# A minibinder against a chemoreceptor zinc-binding domain

A phenylalanine lay on one helix of the site, a turn away from a lysine on one side and an arginine on the other. It belonged to the target, a chemoreceptor zinc-binding domain-containing protein from a Rhodospirillaceae bacterium.

Target sequence: MVMKFHELVKAHFAWRNNLLNEIKNGVTEQMILDTHKDDLCAIGHWFHGEGQNLFAGVAEFEAAKIAHAQFHQSVALSLSEDAALAGDEQFDVMLKAFRSLNDKIGHMD

Starting minibinder, 90 residues: SALREIERLRKSLAALDPSDPDHEDNVFELMIDAYLVVSSLKRVTPEVKQAYRAHMKEVRAALPDPESRETADSAFAGAERIFARLEARQ

A model of the two together, with the target as the first chain:
């Protein structure tokens, strides 16, 4: 199933907002480890599963997958360093990559 | 310019048909487009902030679902953090 662009974006705004709320209660080592993993969230599951099956080798897909992984890595690093910059700039980069992927997929369908 | 683009998005939002089965999706597209304008800024002006804030008030009013409104609030908070970061540098 191809996820709609705005559903991808909604999911990551919600994910980020939830994380920002959770860090108010303290950052744990398990939280850092889980945040680092790019395959636990719904869109990560898509990138590593159905999305990979459909779009492997498409430049925009590969770039979005990398940007998503880099976002997770950036957030995890921020958590380990005291969360003041919870990956805001890498989040913006990821959203632009998602937009590019959506533009490509919409023409490929 | 960023101001012109945000004002274009506000006009597009005002022209949407609420009875369209895709209405909420269309509102989200206009929300996301405005966020991407903000995220691409190198400098921010009071006029751009005012236009973005007005747009997001209108976006939030157009969303019927509490979860959708929370998403809009998260995007708004993110854009405000971008404004603060830019103002600290300029």
């Amino acid at each position: 199933m191809v996820m709609k662009f705005h559903e991808l974006v909604k999911a990551h705004f919600a994910w980020r907002n939830n994380l920002l709320n959770e860090i108010k209660n303290g950052v744990t080592e398990q939280m850092i480890l889980d945040t680092h993993k790019d395959d636990l969230c719904a869109i990560g599951h898509w990138f590593h599963g159905e999305g990979q099956n459909l779009f492997a080798g498409v430049a925009e897909f590969e770039a979005a997958k990398i940007a998503h992984a880099q976002f997770h890595q950036s957030v995890a690093l921020s958590l380990s360093e005291d969360a003041a910059l919870a990956g805001d700039e890498q989040f913006d980069v990821m959203l632009k990559a998602f937009r590019s992927l959506n533009d490509k997929i919409g023409h490929m369908d | 310019s960023a101001l012109r683009e945000i004002e274009r998005l506000r006009k597009s939002l005002a022209a949407l048909d609420p009875s369209d089965p895709d209405h909420e999706d269309n509102v989200f597209e206009l929300m996301i487009d405005a966020y991407l304008v903000v995220s691409s800024l190198k400098r921010v002006t009071p006029e751009v902030k005012q236009a973005y804030r007005a747009h997001m008030k209108e976006v939030r009013a157009a969303l019927p679902d509490p979860e959708s409104r929370e998403t809009a609030d998260s995007a708004f908070a993110g854009a405000e953090r971008i404004f603060a970061r830019l103002e600290a540098r300029q």

All structures and changes in binding described here came from computation, not measurement.

At the start, the binder's Met31, Tyr35, Thr71, Ser74 and Ala75 surrounded that ring, target Phe13. Binder helix 2 supplied most of the interface, and helix 4 the rest.

## Along helix 2

Lysine in place of Ser39 was computed to be favorable. The serine had rested against target Asp92; the longer, positive lysine formed salt bridges with both Asp92 and Asp88. Charge pairing probably helped, although the pose also moved. This design became the running best.

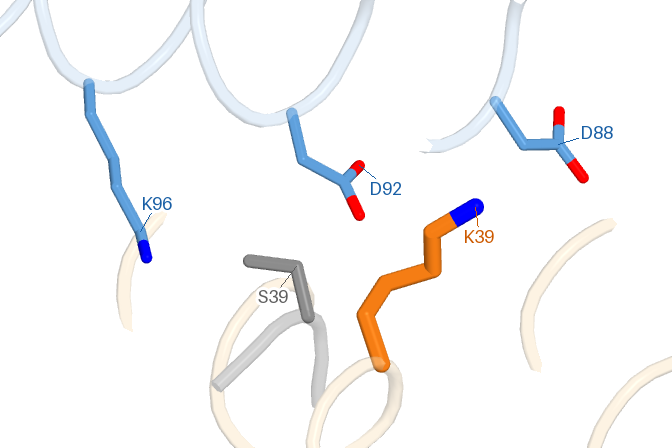
Lysine (orange) in place of Ser39 (gray), with target Asp88, Asp92 and Lys96 (blue). Here and below, any dashes link polar atoms that lie close in one sampled model; the discussion ignores those that don't recur across predictions.

Threonine in place of Glu29, with tyrosine in place of Thr71, was computed to be unfavorable. The short threonine lost glutamate's salt bridge to target Arg99 and hydrogen bond to Asn102. On helix 4, the tyrosine kept target Phe13 but exchanged Lys10 for Val9 and Phe91. Either replacement could have been responsible.

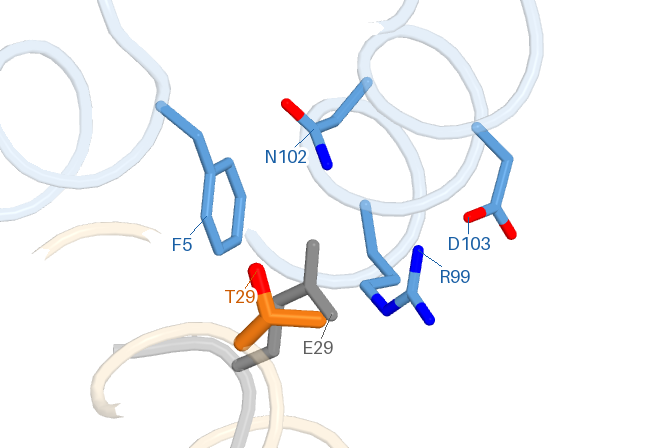
Threonine in place of Glu29, with target Phe5, Arg99, Asn102 and Asp103.

The next trial, leucine in place of Glu24 and tyrosine in place of Phe28, was computed to be favorable, and both were kept. Position 24 still lay against target His6, and the ring at 28 against Phe5, His6, Val9 and Lys10. These contacts did not explain the gain.

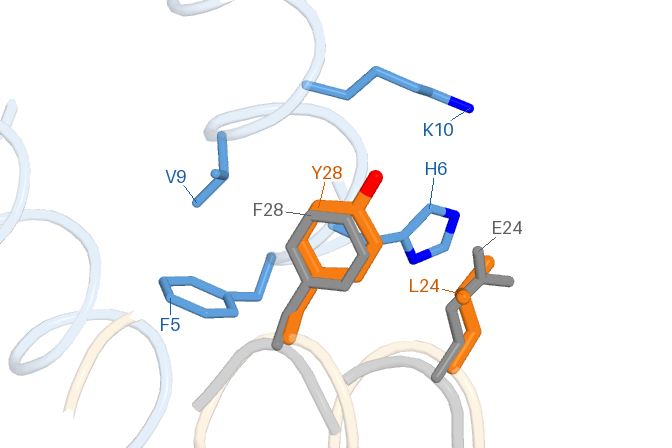
Leucine and tyrosine in place of Glu24 and Phe28, with target Phe5, His6, Val9 and Lys10.

Glutamate in place of Asp22 and aspartate in place of Tyr28 were together computed to be strongly unfavorable, and no reliable pose emerged. Asp22, in a loop, had paired with target Lys4. Since glutamate preserved that charge, the likelier cause was a small carboxylate replacing the ring against target Phe5 and Val9.

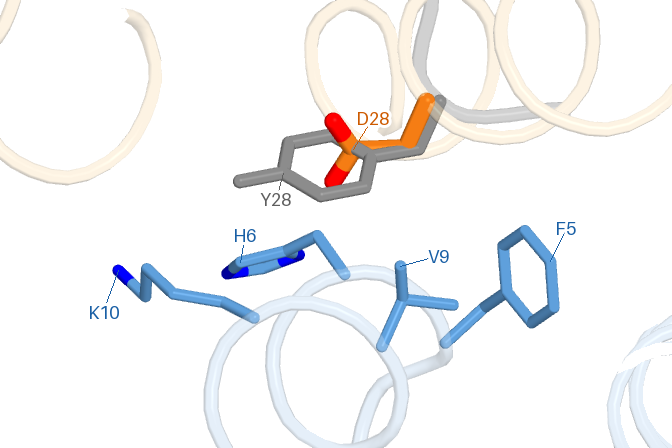
Aspartate in place of Tyr28, overlaid on the earlier pose, with target Phe5, His6, Val9 and Lys10.

## Opposite the target's Asp92, Lys96 and Arg99

Alanine in place of Tyr35, with serine in place of Asp65, was computed to be favorable. The tyrosine had leaned on target Leu95, whereas alanine only grazed Asp92, and loop position 65 gave up its salt bridge to target Lys10. The binder, however, resettled: its Asp25 backbone and Asn26 hydrogen-bonded to target Arg99, and its Glu29 gained a salt bridge to Lys96. Those links may have outweighed the losses. Both replacements entered the running best.

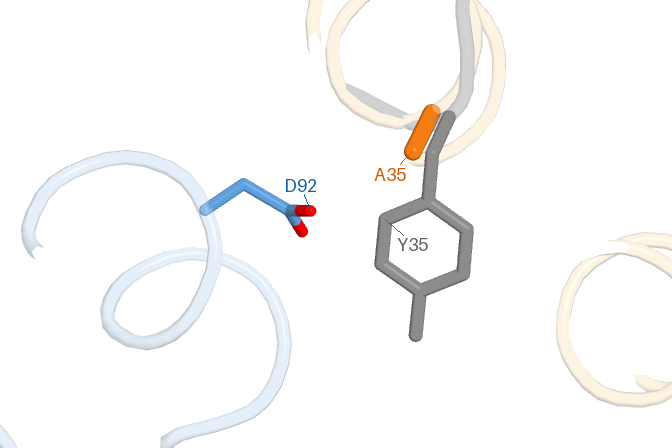
Alanine in place of Tyr35, with the old binder overlaid on the new pose beside target Asp92.

Glutamine in place of Glu29 and arginine in place of Glu67 were computed to be strongly unfavorable, leaving the pose uncertain. Glu29 had paired with target Lys96 and Arg99, and Glu67 with target Lys10. Neutralizing one acid and reversing the other's charge presumably spoiled that complementarity.

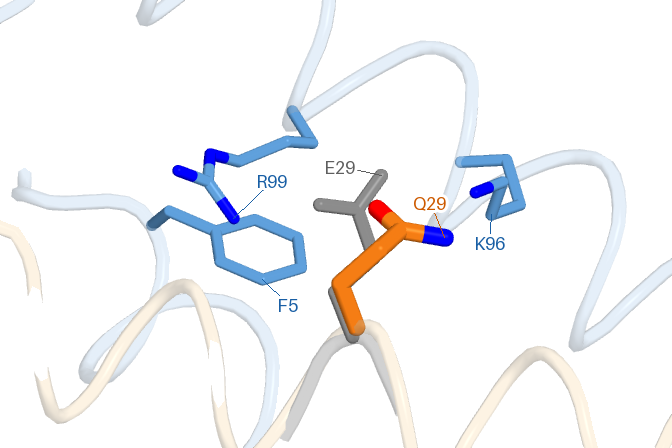
Glutamine in place of Glu29, overlaid on the earlier pose, with target Phe5, Lys96 and Arg99.

With glutamate in place of Asp33, glutamine in place of Glu29 was again computed to be strongly unfavorable. The binder could not be placed with confidence. Both original acids had paired with target Lys96, so the lost charge at 29, the added length at 33, or both may have mattered.

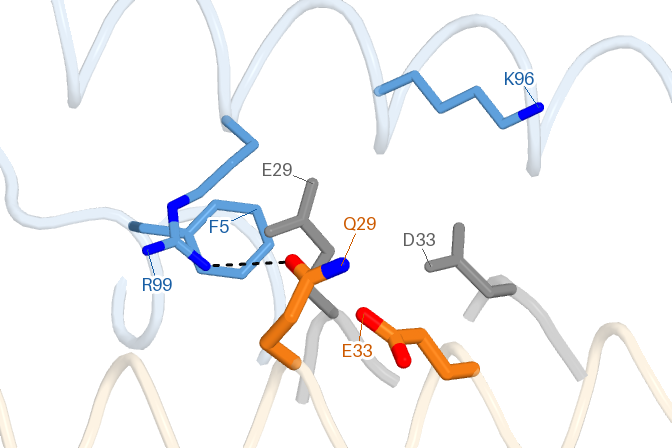
Glutamine and glutamate in place of Glu29 and Asp33, with target Phe5, Lys96 and Arg99.

## Around the target's Phe13

A trial of phenylalanine in place of Met31 and arginine in place of Lys39 was computed to be strongly unfavorable. Methionine had touched target Phe13, but the rigid ring found no lasting partner. Arginine retained the salt bridge to target Asp92, while the binder's Asp25 and Asn26 lost their hydrogen bonds to Arg99. The two effects could not be separated.

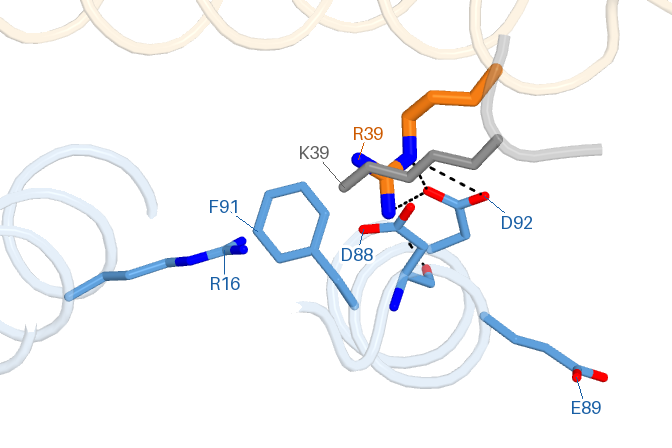
Arginine in place of Lys39, with target Arg16, Asp88, Glu89, Phe91 and Asp92.

On its own, isoleucine in place of Thr71 was computed to be favorable, and it was carried forward. Threonine had touched target Phe13; isoleucine reached Lys10 as well. A branched hydrocarbon probably suited the ring and the lysine's aliphatic stem better than a hydroxyl did.

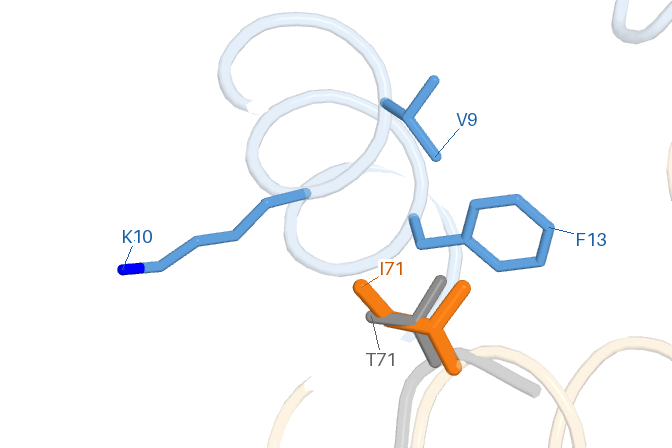
Isoleucine in place of Thr71, with target Val9, Lys10 and Phe13.

## The middle of helix 2

Phenylalanine in place of Ile32, with lysine in place of Arg69, was computed to be strongly unfavorable. Isoleucine had sat among target Phe5, Asp92, Leu95 and Lys96. In a shifted pose, the ring traded Asp92 and Lys96 for Val9 and Phe91. Neither side chain at 69 made persistent contact with the target.

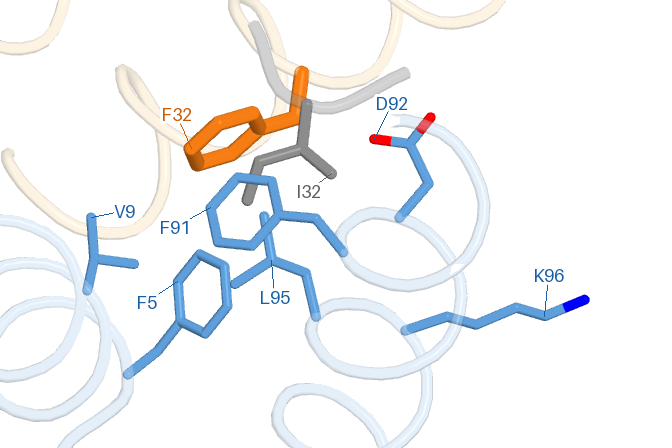
Phenylalanine in place of Ile32, with target Phe5, Val9, Phe91, Asp92, Leu95 and Lys96.

Tyrosine in place of Glu29 and arginine in place of Ala35 were computed to be strongly unfavorable. The tyrosine lay against target Phe5 and Arg99, without glutamate's salt bridges. Arginine paired with target Asp88 and Asp92, but the binder moved and its Met31 left Phe13.

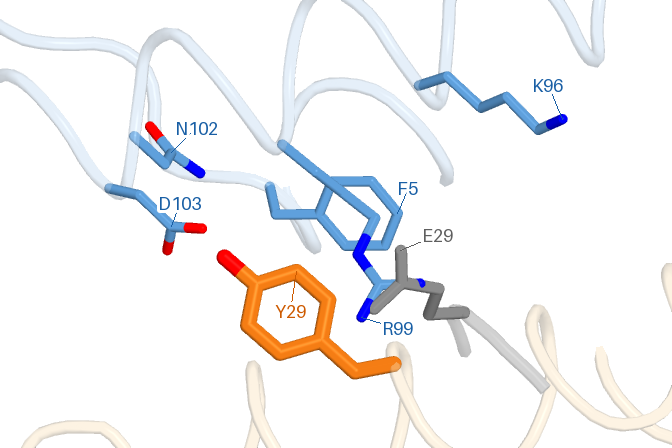
Tyrosine in place of Glu29, with target Phe5, Lys96, Arg99, Asn102 and Asp103.

Combining tyrosine in place of Glu29 with isoleucine in place of Val37 was computed to be strongly unfavorable, and gave no dependable pose. Val37 had made no stable target contact, which pointed tentatively to the loss of Glu29's salt bridges.

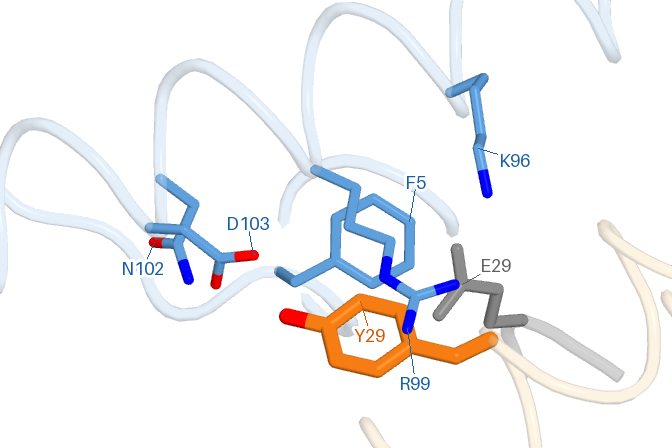
Tyrosine in place of Glu29, shown beside target Phe5, Lys96 and Arg99.

When glutamate in place of Arg8 accompanied tyrosine in place of Glu29, the pair was likewise computed to be strongly unfavorable, with the pose unresolved. Arg8, on helix 1, had not engaged the target steadily. Position 29 was again the suspect, though an effect on the binder's fold remained possible.

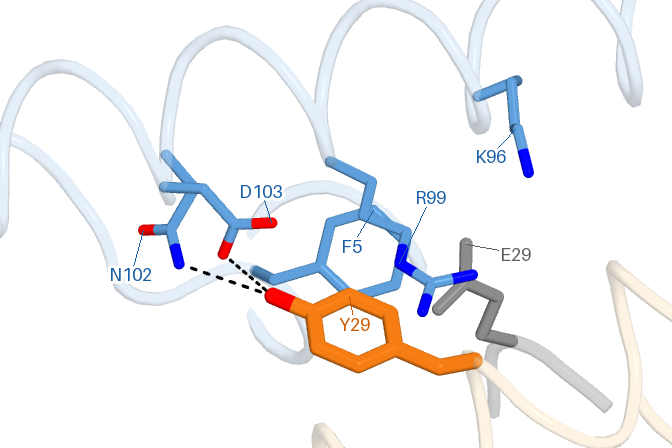
Target Phe5, Lys96, Arg99, Asn102 and Asp103, with tyrosine in place of the binder's Glu29.

Alone, phenylalanine in place of Ile32 was computed to be strongly unfavorable. The ring again met target Val9 and Phe91 instead of Asp92 and Lys96. The displaced binder lost its hydrogen bonds from Asp25 and Asn26 to Arg99, and its salt bridge from Glu29 to Lys96. This replacement was thus enough by itself, probably because the ring was too bulky for isoleucine's space.

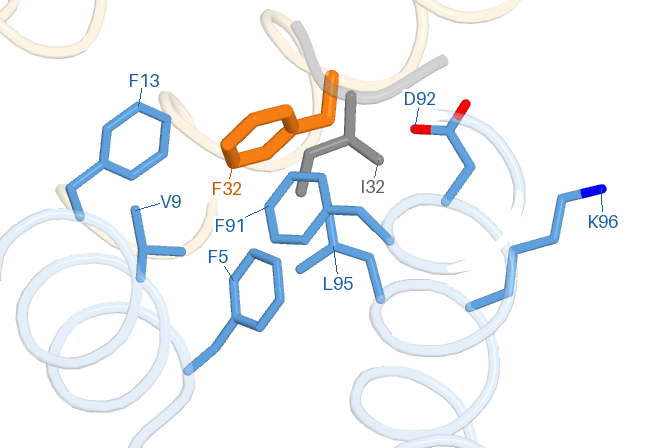
Phenylalanine in place of Ile32, with target Phe5, Val9, Phe13, Phe91, Asp92, Leu95 and Lys96.

Tyrosine in place of Glu29, with aspartate in place of Ser65, was computed to be roughly neutral, and the running best stood. In an altered pose, tyrosine lay against target Phe5 and Arg99 and hydrogen-bonded to Asn102, while Asp65 recovered its salt bridge to target Lys10. These contacts may have offset the loss of Glu29's ion pairs.

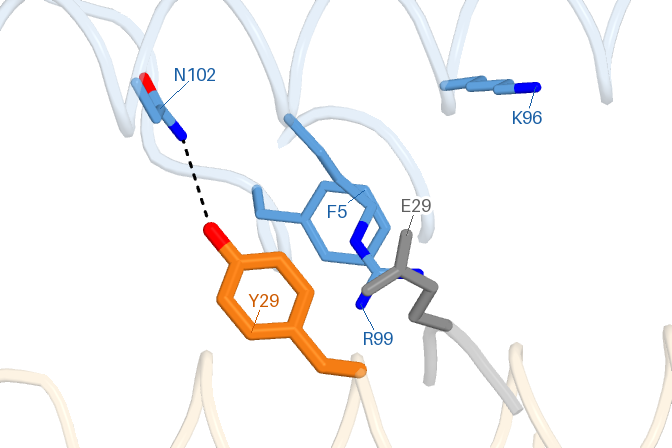
Tyrosine in place of Glu29, with target Phe5, Lys96, Arg99 and Asn102.

As a single replacement, arginine in place of Ala35 was computed to be unfavorable. Where alanine had only brushed target Asp92, arginine formed a salt bridge with it and touched Phe13. However, the binder's Ser74 lost contact with Phe13, and its Lys39 with Gly87, suggesting that the long side chain crowded its neighbors.

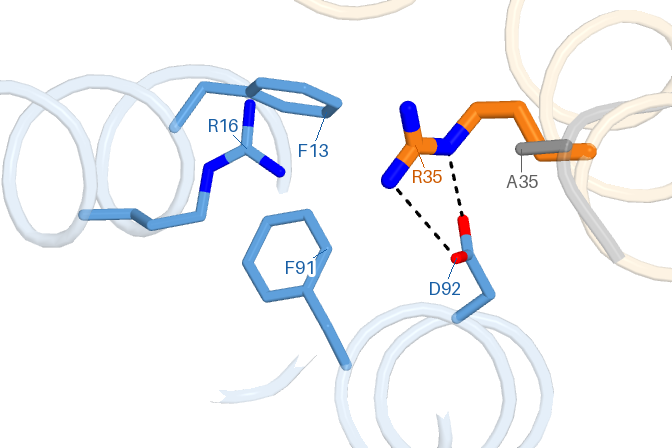
Arginine in place of Ala35, with target Phe13, Arg16, Phe91 and Asp92.

## The whole interface

The best design overall carried Leu24, Tyr28, Ala35, Lys39, Ser65 and Ile71. It was computed to be far more favorable than the start, with a confidently predicted interface.

Final sequence: SALREIERLRKSLAALDPSDPDHLDNVYELMIDAALVVKSLKRVTPEVKQAYRAHMKEVRAALPSPESREIADSAFAGAERIFARLEARQ

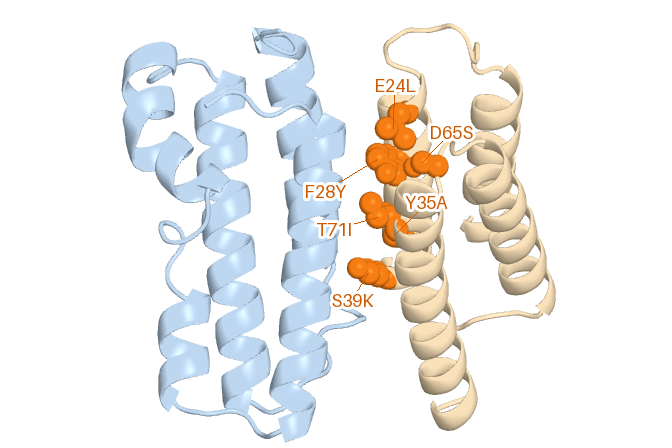
The final complex, with the target pale blue, the binder pale orange and side chains that differ from the start as orange spheres.

The predictions favored a binder with a nonpolar center and complementary charges around it. The center comprised an aromatic ring at 28 against target His6 and Val9, isoleucine at 32 against Phe5 and Leu95, and methionine at 31 and isoleucine at 71 against Phe13. Around it, acids at 29, 33 and 67 faced target Lys96, Arg99 and Lys10, and lysine at 39 faced Asp92. Alanine at 35 was preferred to arginine, despite the latter's salt bridge.

Single replacements supported the choices at 32, 35, 39 and 71; the others rested on paired changes and contacts. The predictions disfavored phenylalanine at 32 and the pair that put an acid at 28. Every design that gave up Glu29 also fell behind, except one that drew level with tyrosine there and aspartate restored at 65.